Design review of a minibinder against a Chitinophagaceae DUF5063 domain-containing protein

The target, a DUF5063 domain-containing protein from Chitinophagaceae: MSKIIATNEFTSFIDAARKYCSFVETYEAETPRTFILLSQNHLLSLYNLGNCMILMEEKSDKKFDVKLDELEFQKSLHFIADRLWDYRYYWYVFDPTAKKKDTDIVYGDLYEDLGAIYKYLKQSLLLYGLKSSDAKQNAVWDFKWNFDTHWSGHCANAICAIHYFLQKGR

The 65-residue starting binder: MKSVFFELPDNLLLSIAVNDEDPDEVQVRISIYRVNKDDVFALPEILTQITFDPEQTRELAKVLK

Here is the predicted structure of the unmutated complex.
């Protein structure tokens, strides 16, 4: 009870996070339309499983350094843009739940959406891969916190934008 | 669809991407990105991006043969 227990919800989310990051890092052989379709499937899984997680324990105050191949990470981010081709910019309303006078039409960018999600998930997966139980505790906390506060909006916006891109058929 | 990256001096990456979804309308896109050395998790800055339409792509292919 005093330690974060790996639940089915966290294990399922971590598996989905690994699949998404592997998908982003494997960057050949697809058309832009196929890429956004496959991206949407990943985002739907991540969004559903992200909602199933519960933030129940505090982070350890210990700090951890993760090893990242910076060049390969940057190449993966650039390949998102290449694979998207022209499927990037879209309009959305922010905040769609506010009064009409307090909402704006704004630009979204699928590159930013997919890239931000990749960044947060990759950081947390690297932390989770460390041997320290405190590092794993912090990663589990980060998975839910980052979903709730940083990238769930990117995920929802991207799913919606891809829906409309796919409907146009051109 | 295929892409290659080339490392350039001064934290630059050159990308060449080929969109061959329609084999009669193949396009090449050339991009230069600047990597942010101070924040590895920042999205790379796109400094320039040039898309060749299908006719320009065919002319480029003639030069490269």
């Amino acid at each position: 009870m005093s330690k974060i227990i790996a639940t089915n919800e966290f294990t399922s989310f971590i598996d989905a996070a690994r699949k998404y990051c592997s998908f982003v890092e494997t960057y050949e052989a697809e058309t832009p339309r196929t890429f956004i379709l496959l991206s949407q499937n990943h985002l739907l899984s991540l969004y559903n499983l992200g909602n199933c997680m519960i933030l129940m324990e505090e982070k350890s105050d210990k700090k951890f350094d993760v090893k990242l191949d910076e060049l390969e990470f940057q190449k993966s981010l650039h390949f998102i843009a290449d694979r998207l081709w022209d499927y990037r910019y879209y309009w959305y309303v922010f905040d769609p739940t506010a009064k009409k006078k307090d909402t704006d039409i704004v630009y979204g960018d699928l590159y930013e959406d997919l890239g931000a999600i990749y960044k947060y998930l990759k950081q947390s997966l690297l932390l989770y891969g460390l041997k320290s139980s405190d590092a794993k505790q912090n990663a589990v906390w980060d998975f839910k916190w980052n979903f709730d506060t940083h990238w769930s909006g990117h995920c929802a916006n991207a799913i919606c934008a891809i829906h409309y891109f796919l409907q146009k058929g051109r | 669809m295929k892409s290659v990256f080339f490392e350039l001096p001064d934290n630059l990456l050159l990308s060449i991407a080929v969109n061959d979804e329609d084999p009669d309308e193949v396009q090449v896109r050339i991009s230069i990105y600047r990597v942010n050395k101070d924040d590895v998790f920042a999205l790379p800055e796109i400094l320039t991006q040039i898309t060749f339409d299908p006719e320009q792509t065919r002319e480029l292919a003639k030069v490269l043969k």

The site is largely helical. Three binder strands lie across target residues L71 to D86, the binder's loop from V40 to P44 reaches target L68, F73, Q74, Y111 and K119, and binder M1 and E21 sit by the target's T31 and P32. All structures and effects on binding are computed, not measured. Each round makes its swaps in the baseline, the best design so far.

Round 1 makes the swap E21R, which is predicted to destabilize the complex. The binder's loop glutamate rests against target T31, whereas the arginine cannot be placed reliably, so the structural cause is uncertain.

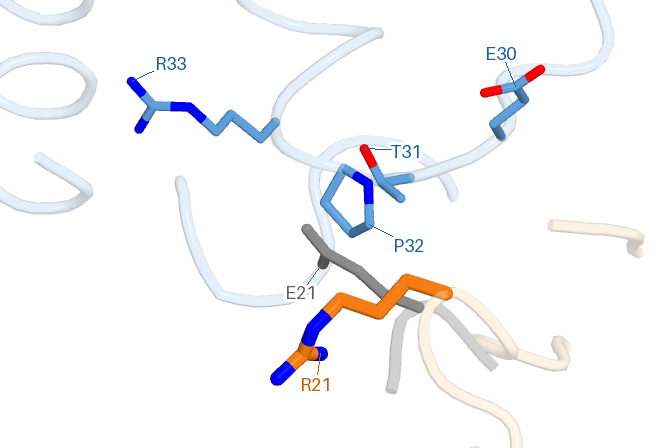
E21R near target E30, T31, P32 and R33, with the old side chain gray, the new one orange and target residues blue. In every panel, a dashed line is a polar contact in that particular model; some don't hold up in repeat predictions, and the text doesn't count them.

Following L13W in round 2, predicted binding is greatly enhanced, and this variant becomes the baseline. On strand 2, leucine touches target H78; tryptophan instead reaches L71 and K75, whose aliphatic surfaces probably suit its broad ring. Binder I46 now meets target H78, and binder P44 gains a backbone hydrogen bond to target Y111, while binder E7 and L43 each lose a contact.

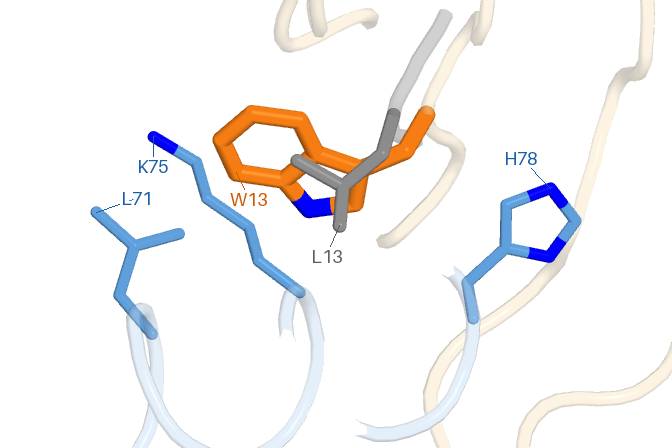
L13W with target L71, K75 and H78.

In round 3, the V40P variant seems, as modelled, to bind about as strongly as the baseline, which stays. Proline preserves this loop position's packing against target L68 and E70 and its backbone hydrogen bond to Q74.

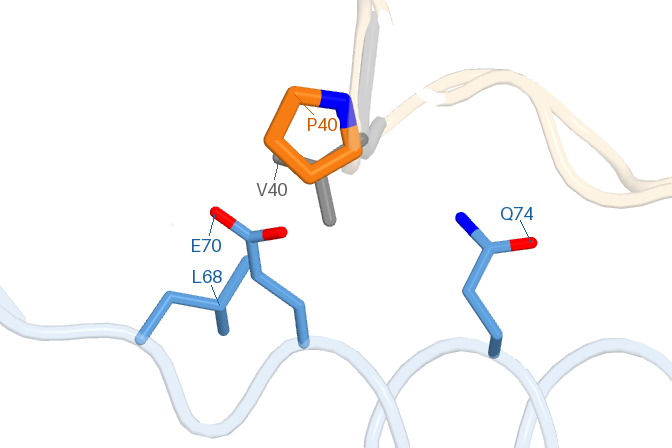
V40P with target L68, E70 and Q74.

Round 4 sets L43V against the baseline and finds its predicted binding far inferior. The loop residue keeps target Y111 but trades E112 for G115, and backbone hydrogen bonds from binder M1 and P44 disappear. The shorter, beta-branched valine may seat the loop differently.

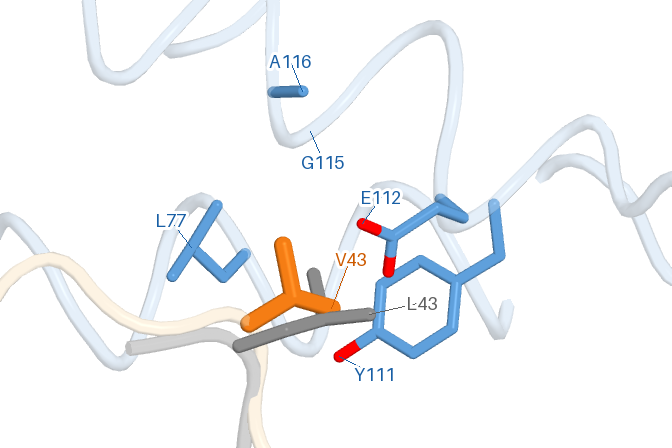
L43V with target L77, Y111, E112 and G115.

The computed outcome of E21Q in round 5 is a less stable complex. Glutamine touches target T31 just as glutamate does, so the contacts offer no explanation. Since both swaps here remove a negative charge, an electrostatic contribution is plausible.

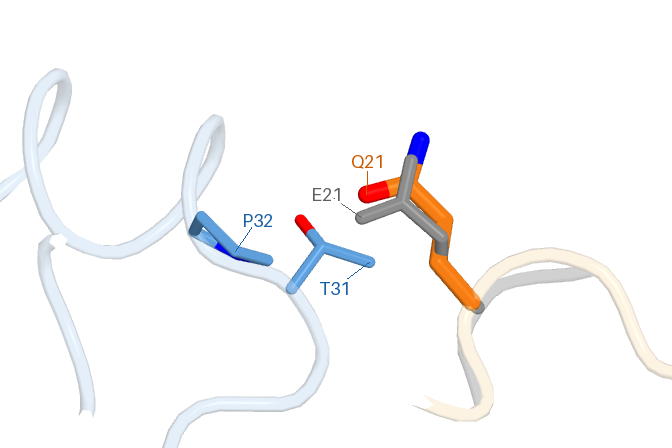
E21Q with target T31 and P32.

After Y33E in round 6, modelled binding is sharply reduced. On strand 3, tyrosine lies against target H78. Glutamate keeps that contact and adds a hydrogen bond, but binder S3, W13 and P44 lose interactions. The new bond apparently cannot replace an aromatic ring.

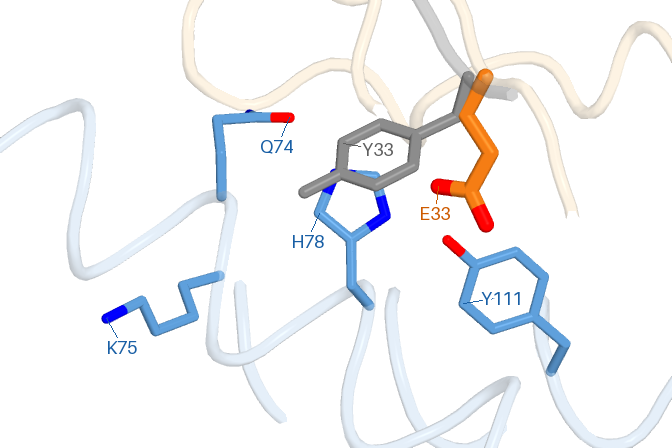
Y33E with target Q74, K75, H78 and Y111.

Round 7's W13V variant is expected to bind much less strongly than the baseline. Valine falls back on target H78, as the original leucine does, giving up L71 and K75, and the gains at binder P44 and I46 are reversed. This supports a need for reach at position 13.

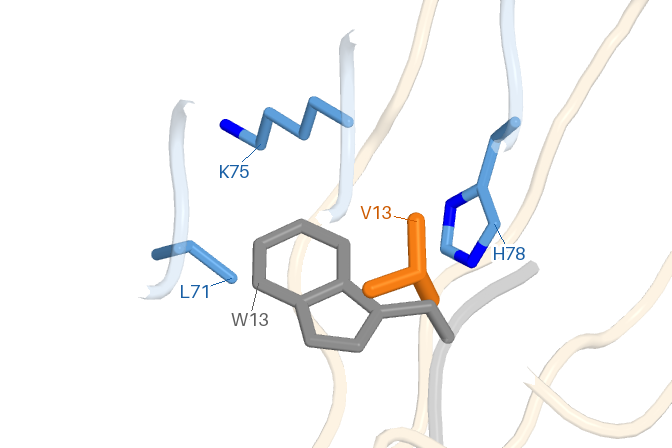
W13V with target L71, K75 and H78.

Compared with the baseline in round 8, Y33Q is far inferior in predicted binding. Glutamine keeps the contact with target H78 and hydrogen-bonds to it, while binder I46 loses touch with that histidine. A neutral replacement also suffers, which points to the missing ring more than to charge.

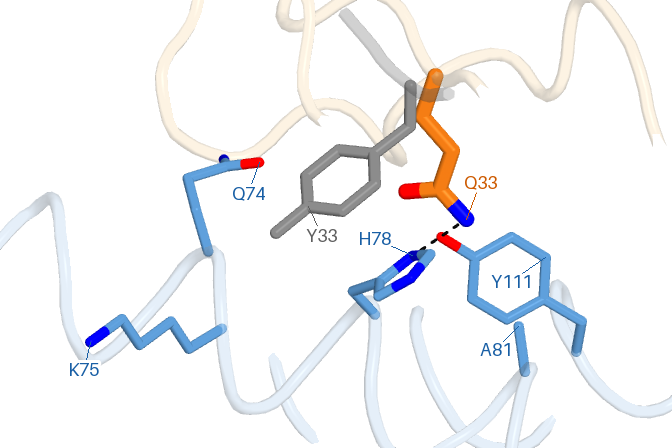
Y33Q with target Q74, K75, H78 and A81.

In round 9, F5L destabilizes the modelled complex. On strand 1, leucine meets the same target residues as phenylalanine: K75, H78 and F79. The cost may be indirect, since binder P44 loses its bond to target Y111 and binder I46 leaves H78.

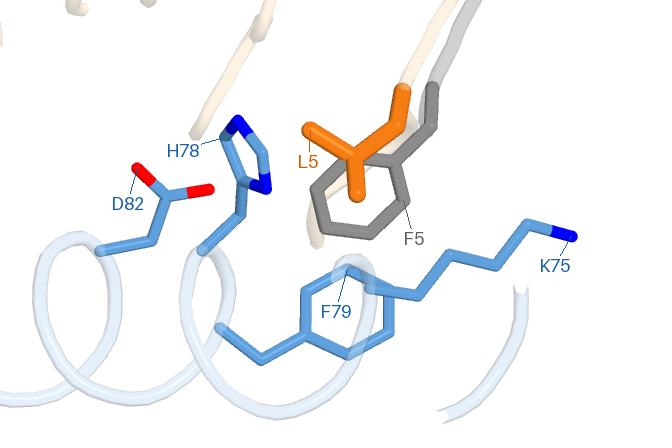
F5L with target K75, H78, F79 and D82.

Following S15I/Y33L in round 10, predicted binding drops steeply. Position 15, on strand 2, exchanges a hydrogen bond to target D82 for packing against H78 and F79, both of which binder F5 loses. Leucine at 33 still touches H78. The loss cannot be assigned to either swap alone.

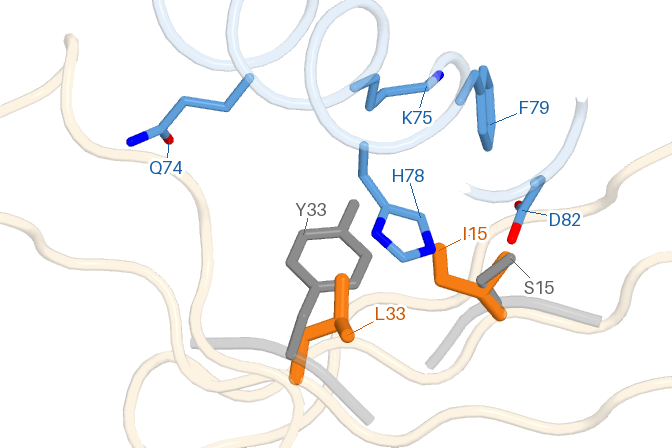
S15I/Y33L with target K75, H78, F79 and D82.

In round 11, I46V appears in the prediction to bind less strongly than the baseline. Isoleucine on strand 4 touches target H78 and Y111. Valine, one carbon smaller, makes no lasting target contact in this setting, and binder P44's hydrogen bond goes too.

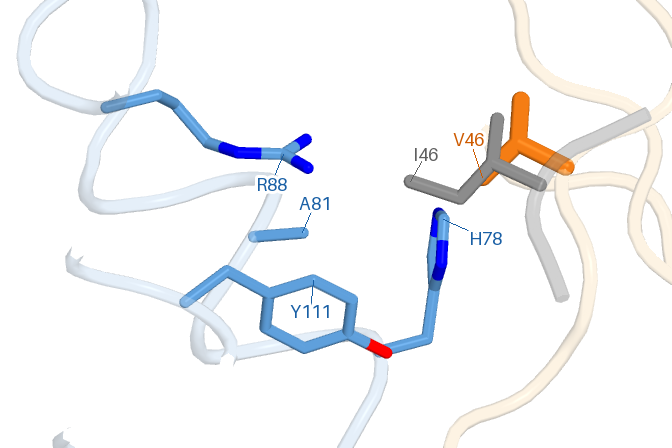
I46V with target H78, A81, R88 and Y111.

Round 12 weighs S15P/I46V against the baseline, and its computed binding is far inferior. V46 again falls out of contact, P15 touches target H78, and binder positions 3 and 15 both lose hydrogen bonds to target D82. The drop exceeds that of I46V alone, suggesting added harm from proline, which lacks both serine's hydroxyl and the backbone NH used in strand pairing.

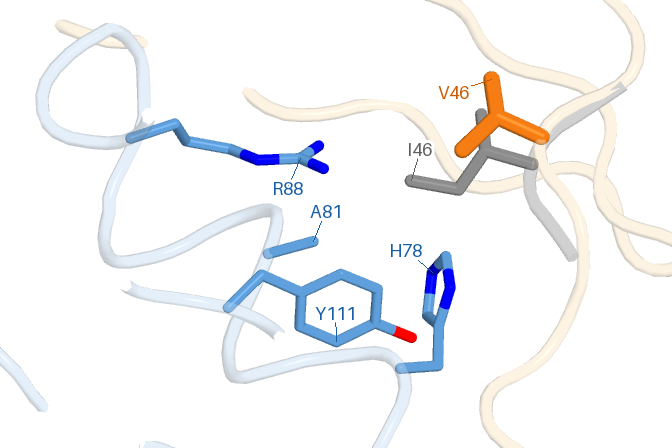
The I46V swap of S15P/I46V, with target H78, A81, R88 and Y111.

The predicted effect of F41L in round 13 is to destabilize the complex. The loop phenylalanine lies among target L68, F73, K119 and Q123. Leucine loses L68, as does neighboring binder V40, so the smaller side chain probably covers this patch less fully.

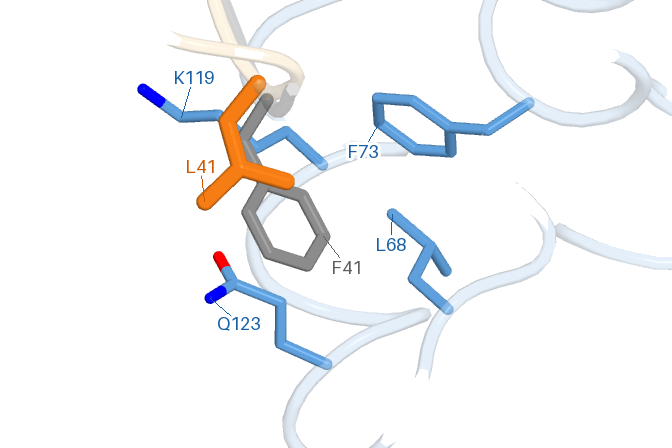
F41L with target L68, F73, K119 and Q123.

With P44I in round 14, modelled binding is reduced. Isoleucine keeps target L77 and the backbone bond to Y111, and trades Q74 for packing against H78 and Y111. Binder I46 loses those same two partners, so the new loop side chain may simply displace its neighbor.

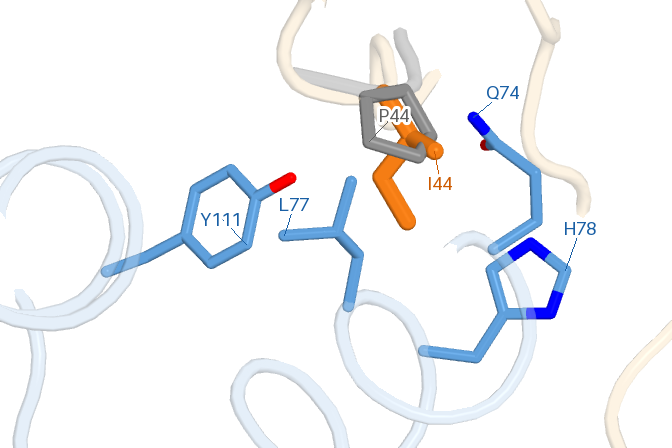
P44I with target Q74, L77, H78 and Y111.

Round 15's F5S variant is expected to bind more strongly than the baseline, and replaces it. Serine still touches target H78 and F79 and adds a hydrogen bond to H78. Binder W13 gains H78, and binder Y33 bonds to its backbone and reaches target A81, though binder M1 and I46 lose contacts. A small polar residue may accommodate the histidine as neither phenylalanine nor leucine can.

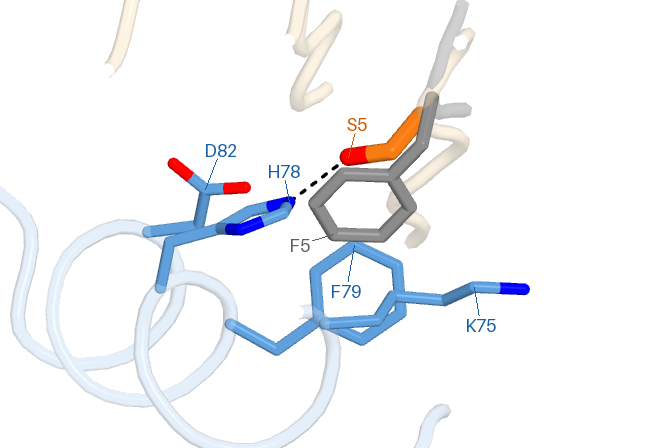
F5S with target K75, H78, F79 and D82.

Round 16 sets F41W/I46V against that baseline and finds its predicted binding superior, so both swaps carry forward. Tryptophan keeps phenylalanine's partners and adds target K122, while valine here retains isoleucine's contact with target Y111. The larger ring is a plausible source of the gain, but neither swap is tested alone alongside S5.

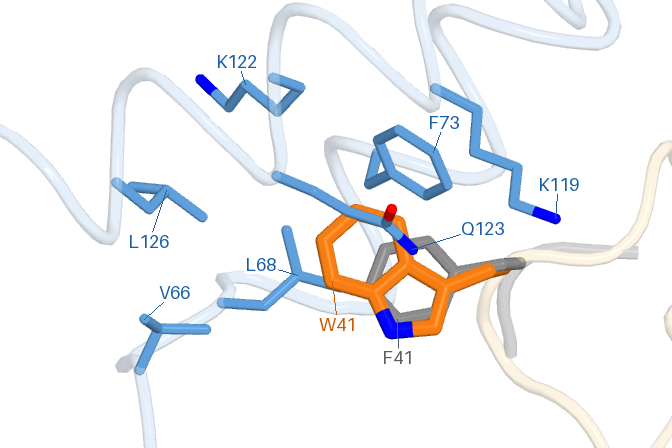
The F41W swap of F41W/I46V, with target L68, F73, K119, K122 and Q123.

In round 17, V40P leaves the computed stability of the complex essentially unchanged and is not kept. This time proline retains only target E70, losing L68 and the backbone bond to Q74, which suggests that those contacts of V40 are dispensable.

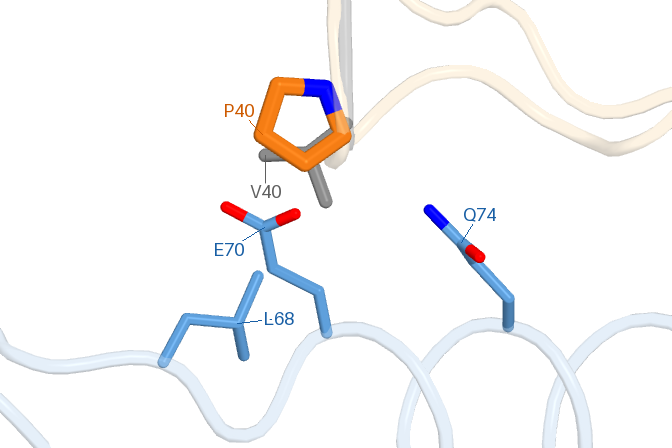
V40P with target L68, E70 and Q74.

Following V4T in round 18, predicted binding is about the same, and the baseline stands. Both side chains only graze target F79 from strand 1, so the added hydroxyl probably has little to engage.

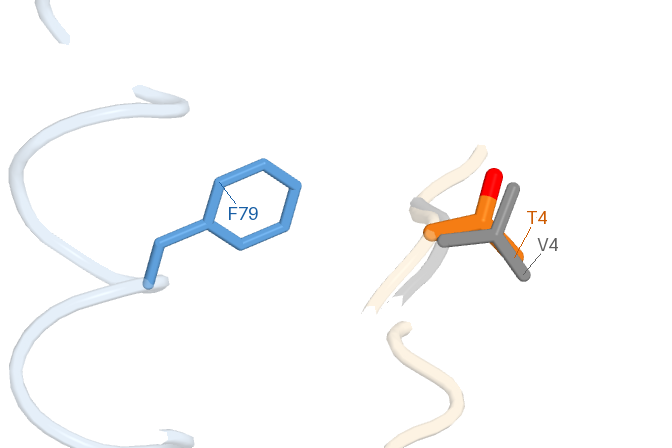
V4T with target F79.

In round 19, V4T/V40P seems, as modelled, to bind about as strongly as the baseline and is not adopted. As in the single swaps, threonine merely brushes target F79 and proline keeps only target E70.

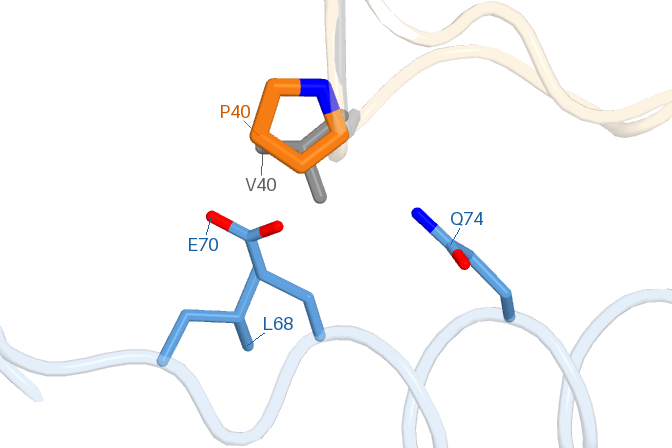
The V40P swap of V4T/V40P, with target L68, E70 and Q74.

The best design is F5S/L13W/F41W/I46V, which has a confidently modelled interface and is predicted to bind far better than the start: MKSVSFELPDNLWLSIAVNDEDPDEVQVRISIYRVNKDDVWALPEVLTQITFDPEQTRELAKVLK

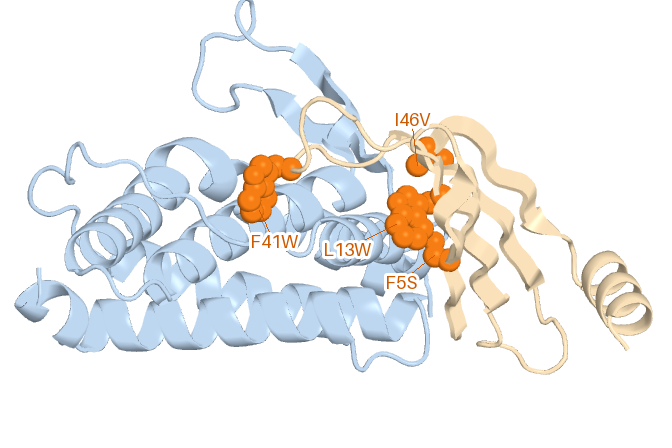
The whole final complex, with the target pale blue, the binder pale orange and side chains that differ from the start as orange spheres.

The predictions favor a binder that surrounds target H78 with both aromatic and small polar side chains: tryptophan at 13 reaching target L71, tyrosine at 33 against H78, and serine at 5 hydrogen-bonding to it. Binder S3, S15 and Y33 bond to target D82. In the binder's loop, the predictions favor a large aromatic at 41 facing target L68, F73 and K119, leucine at 43, and proline at 44 with its backbone bond to target Y111. Glutamate is preferred at binder position 21. Binder R29 forms a salt bridge with target D86, although its importance is untested, and binder positions 4 and 40 tolerate the swaps tried.

The predictions argue against shrinking binder residues 13, 41 or 43, removing the ring at 33 or the negative charge at 21, and placing leucine at 5, isoleucine at 44 or, probably, proline at 15. Valine at 46 is costly alone in an earlier baseline despite appearing in the best design, so it should be judged together with its neighbors.